# Reading a minibinder's interface with quinone oxidoreductase

Target, quinone oxidoreductase: MATGQKLMRAIRVFEFGGPEVLKLQSDVVVPVPQSHQVLIKVHACGVNPVETYIRSGAYSRKPALPYTPGSDVAGIIESVGDKVSAFKKGDRVFCYSTVSGGYAEFALAADDTIYPLPETLNFRQGAALGIPYFTACRALFHSARARAGESVLVHGASGGVGLATCQIARAHGLKVLGTAGSEEGKKLVLQNGAHEVFNHKEANYIDKIKDRHLVVQILLPCL

Starting minibinder: MTLKEVLEFVMSLDALEAVVRLIGKDKDGNAVYEVRALLKDGTIKKYNAYKEDGKPVAEEVEPDW

Structure prediction before any mutation:
Amino acid sequence: MATGQKLMRAIRVFEFGGPEVLKLQSDVVVPVPQSHQVLIKVHACGVNPVETYIRSGAYSRKPALPYTPGSDVAGIIESVGDKVSAFKKGDRVFCYSTVSGGYAEFALAADDTIYPLPETLNFRQGAALGIPYFTACRALFHSARARAGESVLVHGASGGVGLATCQIARAHGLKVLGTAGSEEGKKLVLQNGAHEVFNHKEANYIDKIKDRHLVVQILLPCL
Amino acid sequence: MTLKEVLEFVMSLDALEAVVRLIGKDKDGNAVYEVRALLKDGTIKKYNAYKEDGKPVAEEVEPDW
Repeated sequence: MATGQKLMRAIRVFEFGGPEVLKLQSDVVVPVPQSHQVLIKVHACGVNPVETYIRSGAYSRKPALPYTPGSDVAGIIESVGDKVSAFKKGDRVFCYSTVSGGYAEFALAADDTIYPLPETLNFRQGAALGIPYFTACRALFHSARARAGESVLVHGASGGVGLATCQIARAHGLKVLGTAGSEEGKKLVLQNGAHEVFNHKEANYIDKIKDRHLVVQILLPCL
Repeated sequence: MTLKEVLEFVMSLDALEAVVRLIGKDKDGNAVYEVRALLKDGTIKKYNAYKEDGKPVAEEVEPDW
């Protein structure tokens, strides 16, 4: 569009490594959206543990260097690609997977990773909806293809993704079973939609699970 | 394959997340599971987990995505 050499501030990573590789740059070119992309003026960006794996070089999908971190953003659409019909400049949105990175004043995102931000939420709340919520939806409905009336076991359920999964599964008519590694965790999981919760640090806890026609989601600690 | 066996397999994968779905039973009534795993390195892998000759087996298969 009309401002082809517009510059922005962004965090850039020029080499994989520890936190010291994060460099603030003031001369980063604002990217131009492709046909099915939008450009978001970033108001808030979430911080997710997977970003540490990417920065260190341990992630299998390594970005080209240099890159800008940050997957979850909330903001206002600045411009849209020529095939984007569902969104327009000025729309308040949130996104769970940026193309260009969210630690920047502007970020590109594919139009199918963006959702309208409800008027009742601020941008920081919108950025926090990101990875836990959409991870849970993807796991339940795209990966596991869970349907109402089935049972789901959420293993390691007391973290953010696990709690979101329990809530979403319960709302969609699933029987929800969970596990946690402590009695405090069990109470939390039960309070967030689970019908039954098991302590996965007990020997033979699997024998206590009577449901055998299960969809199972297994989460590492810290998600 | 028992629920215990497929959970033990999945935990051995050192994954960020895994999803297990019962996809059927063999002629002996043993469960057959599909496993989709997101590994720590970002690799996504798919397995069929089943019982062969009385022993649990997990076979990596081509993803359908």

The binder's first strand pairs with the target strand spanning Val216 to Leu220. Its helix rests against target His155, Ile206 and Ile209, while its second strand approaches target Ser143 and Arg145. None of these binders has been made or assayed; all structures and binding effects are predictions.

Each variant mutates the baseline, the best binder so far, and mutations carry forward only when the baseline is replaced.

## The helix and sheet contacts

Problem: Binder Leu7 packs against target Ile206 and Ile218, Leu16 against target Tyr53 and Leu220, and Thr43 grazes target Ser60. What do Leu7Phe, Leu16Phe and Thr43Leu do?

Solution: Predicted binding is essentially unchanged. Phe7 adds target His155, Phe16 keeps its backbone hydrogen bond to Leu220 but loses the packing, and Leu43 brushes target Ala58. Gains and losses may cancel.

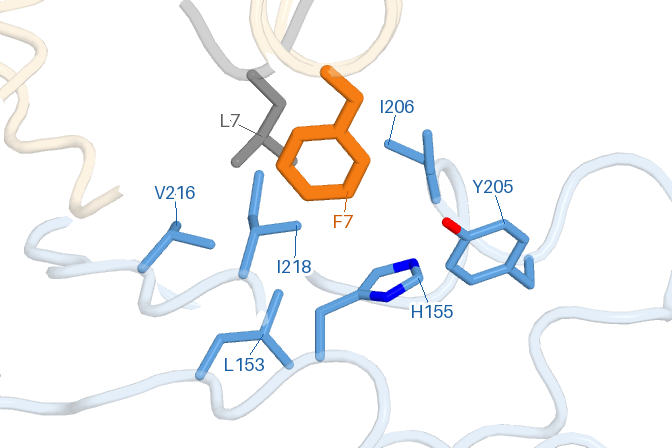
Leu7Phe, with the old side chain gray, the new one orange, and target residues including His155, Ile206 and Ile218 blue. Each close-up shows one of several predicted models, with close polar atoms joined by dashes; the text goes by what most predictions agree on, which may be fewer bonds.

Problem: Binder Arg36 lies against target Ser143 and hydrogen-bonds to its backbone, near the like-charged target Arg145. How does Arg36Tyr fare?

Solution: It is predicted to weaken binding. The pose is uncertain, but losing arginine's hydrogen bond may outweigh any relief from repulsion.

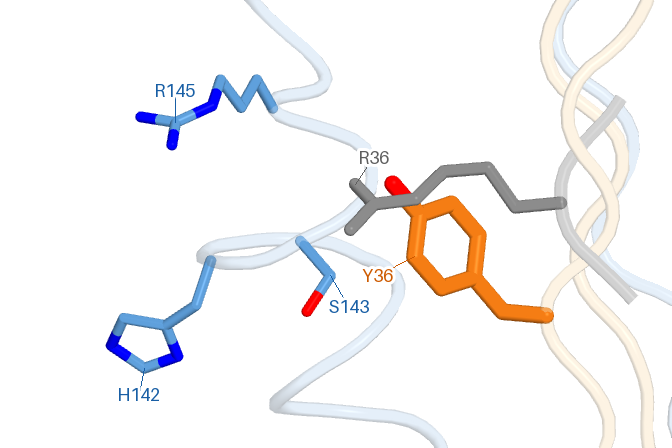
Arg36Tyr beside target His142, Ser143 and Arg145.

Problem: Binder Leu3 touches target Ile206 and Ile209, Glu17 touches target Leu219, and Arg21 forms a salt bridge with target Glu150. What follows from Leu3Pro, Glu17Phe and Arg21Ile?

Solution: Together they are predicted to weaken binding, and no reliable placement emerges. Proline may distort the helix and isoleucine cannot form the salt bridge, but neither effect is isolated.

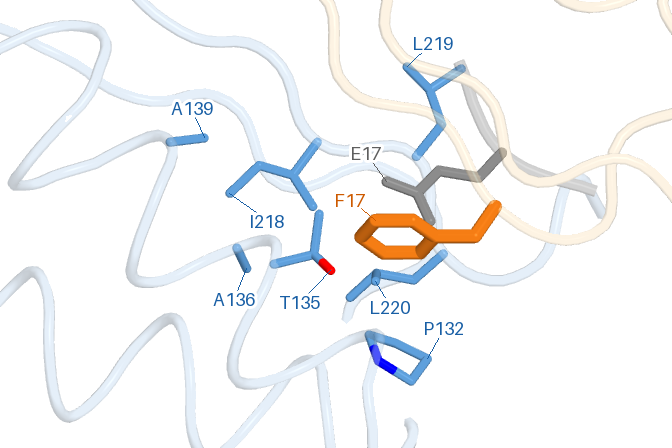
Glu17Phe near target Thr135, Ala139 and Leu219.

Problem: Binder Leu7 meets target Ile206 and Ile218, Leu22 meets target His213, and Asp41 hydrogen-bonds through its backbone to target Ser60. What about Leu7Glu, Leu22Val and Asp41Met?

Solution: This variant is predicted to weaken binding greatly. Its contacts are unresolved, though placing a charge against hydrophobic isoleucines is a plausible cost.

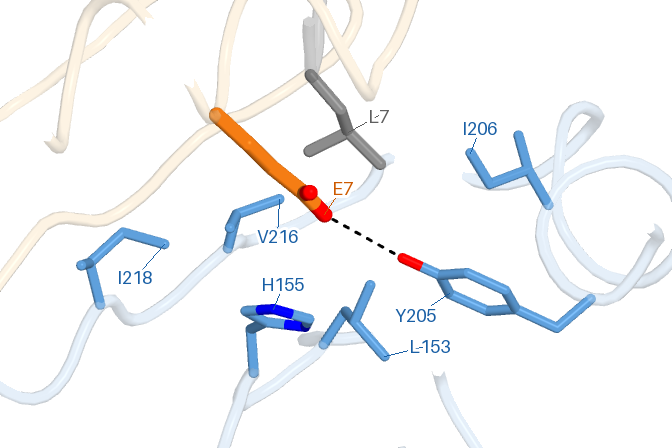
Leu7Glu among target His155, Ile206 and Ile218.

Problem: Binder Leu16 contacts target Tyr53 and shares a backbone hydrogen bond with target Leu220. What does Leu16Arg do?

Solution: Modelled binding stays about level. Arg16 gives up those contacts and only skims target Pro132 and Ile218, suggesting that this position contributes little.

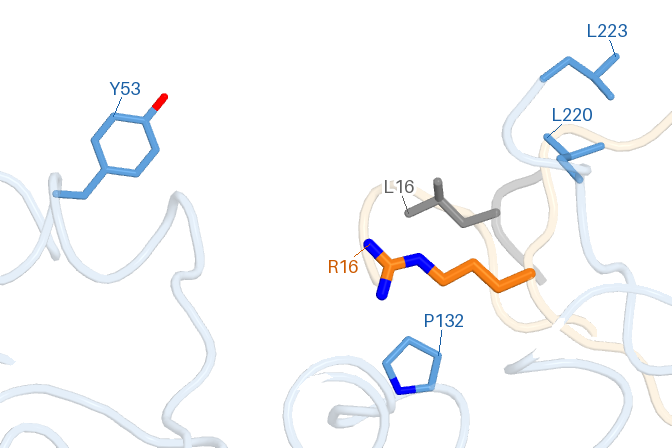
Leu16Arg near target Tyr53, Pro132 and Leu220.

Problem: Binder Leu3 rests on target Ile206 and Ile209, Arg21 engages target Glu150 and the Ala144 backbone, and Asn48 has no lasting partner. How do Leu3Lys, Arg21Lys and Asn48His fare?

Solution: They are predicted to weaken binding, with the pose in doubt. Lysine may suit the hydrophobic patch poorly at position 3, and at 21 it keeps arginine's charge without its hydrogen-bonding geometry.

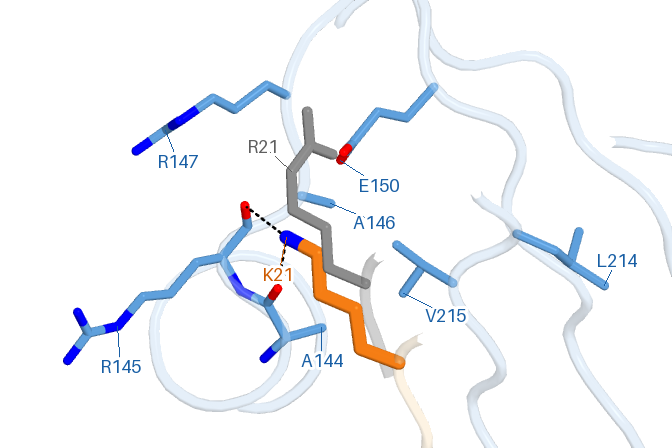
Arg21Lys beside target Ala144, Arg145 and Glu150.

## Around the target's strand edge

Problem: Binder Val10 packs against target Ile218. What happens with Val10Gln?

Solution: The mutation is predicted to strengthen binding and enters the baseline. Gln10 hydrogen-bonds to target Gln217, and the pose shifts: binder Ala18 now pairs with target Leu219 instead of Ile218, and binder Leu16 loses its backbone bond. The longer, polar side chain may stabilize this new strand alignment.

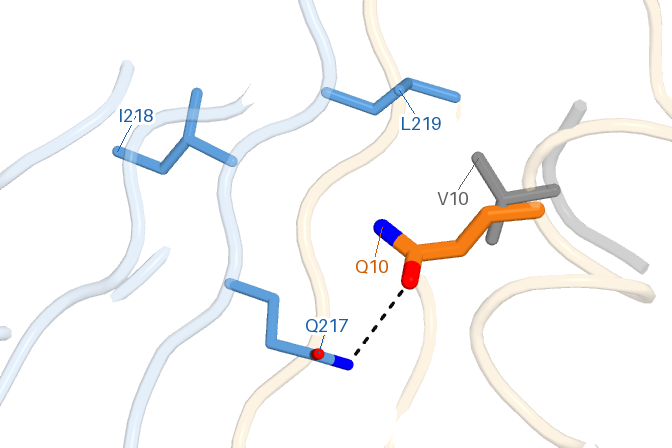
Val10Gln beside target Gln217, Ile218 and Leu219.

Problem: Binder Gln10 bonds to target Gln217, Arg36 touches target Ser143 and Arg145, and Trp65 touches target His142. What do Gln10Leu, Arg36Met and Trp65Phe do?

Solution: The combination is predicted to weaken binding sharply and yields no dependable pose. Leucine cannot make glutamine's side-chain hydrogen bond, although the other mutations may share the blame.

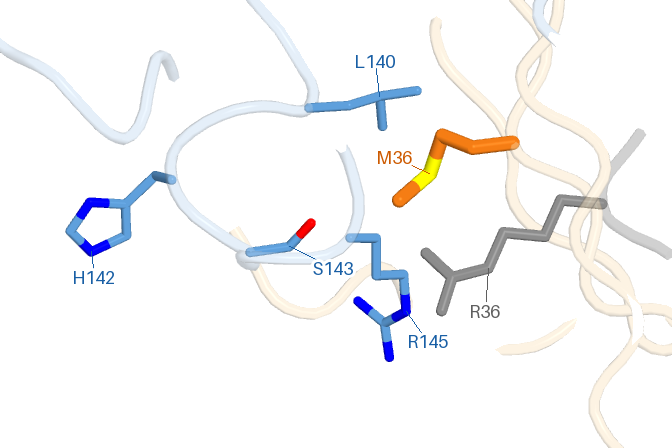
Arg36Met near target His142, Ser143 and Arg145.

Problem: Binder Val20 pairs backbone to backbone with target Gln217. How does Val20Leu compare?

Solution: It is predicted to weaken binding. Leu20 loses that hydrogen bond and merely brushes target Val215, so leucine's shape probably disturbs the strand pairing.

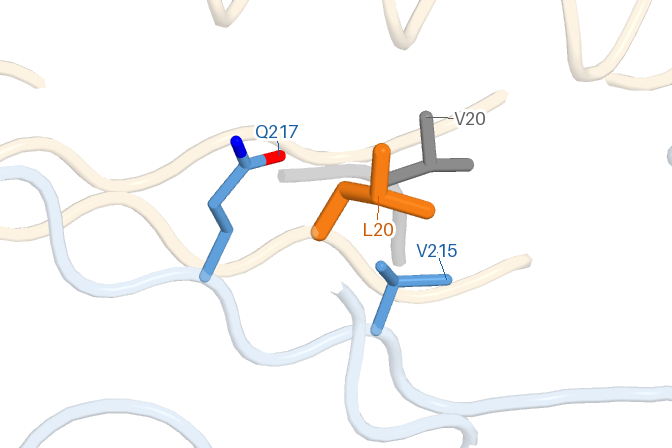
Val20Leu beside target Val215 and Gln217.

Problem: Binder Val6 grazes target Gln217, while Thr43 now has no consistent contact. What follows from Val6Gly and Thr43Asn?

Solution: The pair is predicted to strengthen binding, and both carry forward. Neither new residue holds a target contact, though binder Leu7 moves from target His155 to Leu219. The contacts offer no clear explanation.

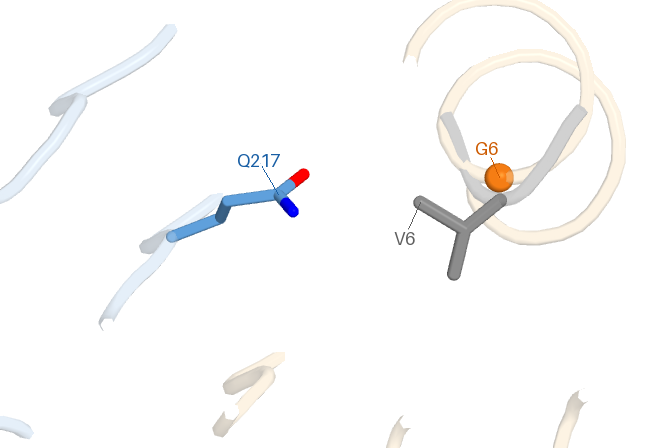
Val6Gly near target Gln217.

Problem: Binder Gly6 has no stable target partner. What does reversing it alone, with Gly6Val, do?

Solution: The reversal is predicted to weaken binding, so glycine is preferred in this background. Val6 again grazes target Gln217, and binder Leu7 returns from target Leu219 to His155. Valine's bulk may alter how the helix settles.

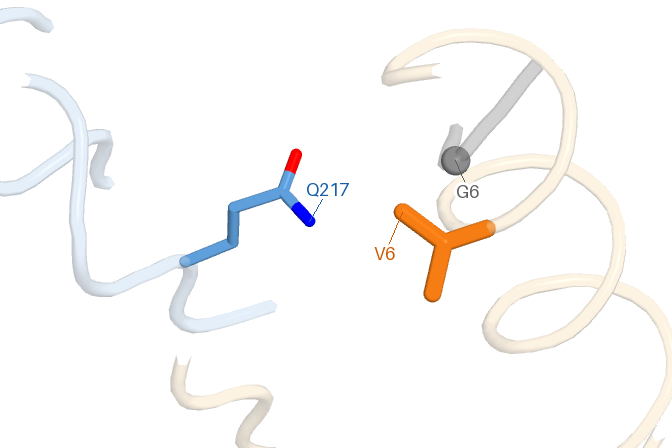
Gly6Val near target Gln217.

Problem: Binder Gly6 and Ile44 lack steady partners, while Val20 pairs with and packs against target Gln217. What about Gly6Val, Val20Ala and Ile44Glu together?

Solution: This variant is predicted to strengthen binding and becomes the baseline. Glu44 forms a salt bridge with target Arg138, Ala20 keeps valine's contacts, and binder Leu7 reaches target Leu153 and Gln217. The charge pair, the smaller residue at 20, or both may offset any cost of Val6.

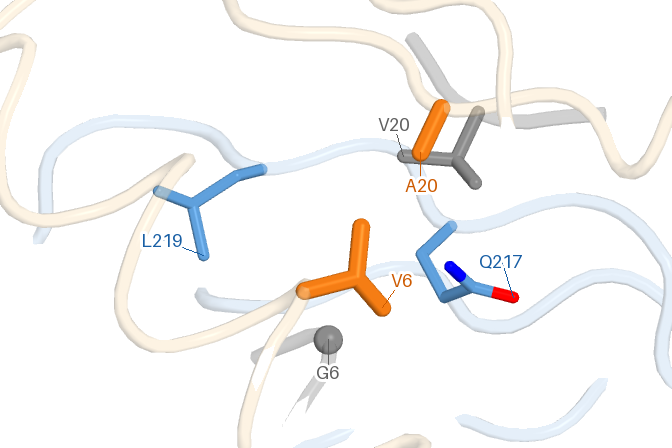
Val20Ala and Gly6Val near target Gln217 and Leu219.

## The paired strands and the hydrophobic patch

Problem: Binder Leu16 skims target Tyr53, Leu220 and Pro221, Ala20 pairs with target Gln217, and Arg36 rests on target Ser143. How do Leu16Val, Ala20Ile and Arg36Tyr fare?

Solution: They are predicted to weaken binding severely. Tyr36 hydrogen-bonds to target Arg145 and Ile20 meets target Leu219, but the binder's helix loses packing against target Leu153, Ile209 and Leu214. Isoleucine may wedge the helix away, and Arg36Tyr is already unfavorable alone in the starting design.

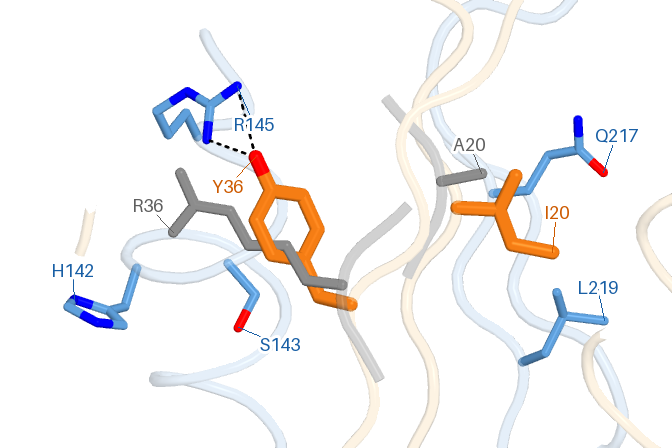
Ala20Ile and Arg36Tyr with target Ser143, Arg145, Gln217 and Leu219.

Problem: Binder Lys4 touches target Ile206, Leu7 touches target Leu153, Ile206 and Gln217, and Leu22 pairs with target Val215. What do Lys4Ile, Leu7Phe and Leu22Phe do?

Solution: The set is predicted to weaken binding. Positions 4 and 22 keep their partners, but Phe7 switches to target His155 and Leu219, and binder Met11 loses His155. The ring may be too large for leucine's niche.

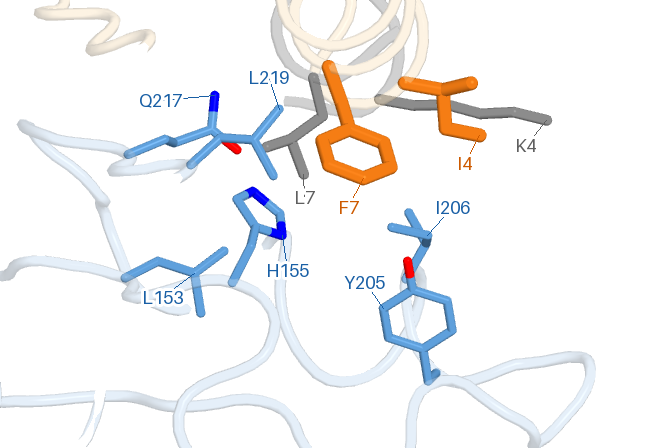
Leu7Phe and Lys4Ile near target Leu153, His155 and Ile206.

Problem: Binder Leu3 nestles against target Ile206, Ile209, Leu214 and Gln217, and binder Ala20 also contacts Gln217. What follows from Leu3Phe and Ala20Thr?

Solution: These mutations are predicted to weaken binding greatly. Phe3 gains target Leu153 as binder Leu7 loses it. At target Gln217, Thr20 keeps only the backbone bond, and binder Gln10 loses its hydrogen bond. Either larger side chain could be crowding its neighbors.

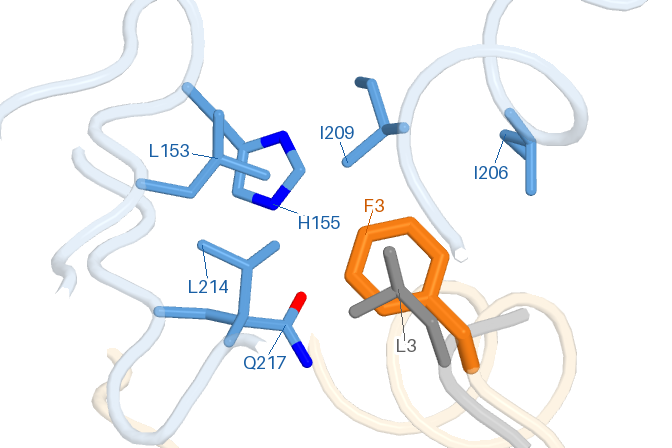
Leu3Phe among target Leu153, Ile206, Ile209 and Leu214.

## The whole interface

The best design carries Val10Gln, Val20Ala, Thr43Asn and Ile44Glu. Together they are predicted to strengthen binding greatly over the start, with a confidently modelled interface.

Best sequence: MTLKEVLEFQMSLDALEAVARLIGKDKDGNAVYEVRALLKDGNEKKYNAYKEDGKPVAEEVEPDW

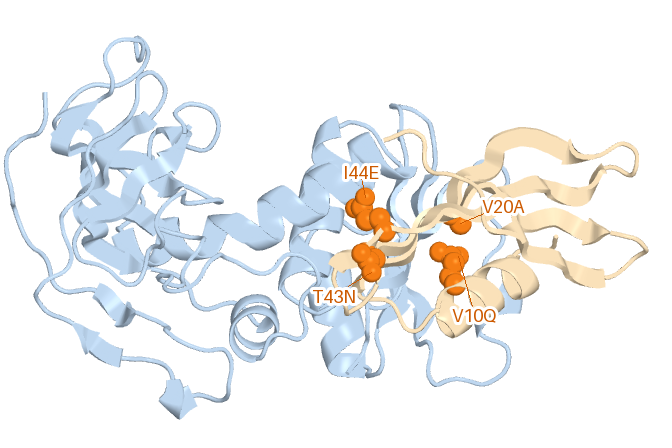
The final complex, with the target pale blue, the binder pale orange and side chains differing from the start as orange spheres.

The predictions favor a binder strand whose residues 18, 20 and 22 pair with target Leu219, Gln217 and Val215, probably with a small side chain at 20. On the helix, they favor leucines at 3 and 7 against the hydrophobic patch around target Ile206, and glutamine at 10 to hydrogen-bond with target Gln217.

Complementary charges surround this core: binder Arg21 meets target Glu150, binder Glu34 meets target Arg145, and binder Glu17 and Glu44 meet target Arg138.

Single mutations argue against leucine at 20 and against replacing Arg36 with tyrosine. Combined variants suggest, less firmly, keeping Arg21 and avoiding proline at 3, charges at 3 or 7, and aromatic rings that crowd the helix's contacts.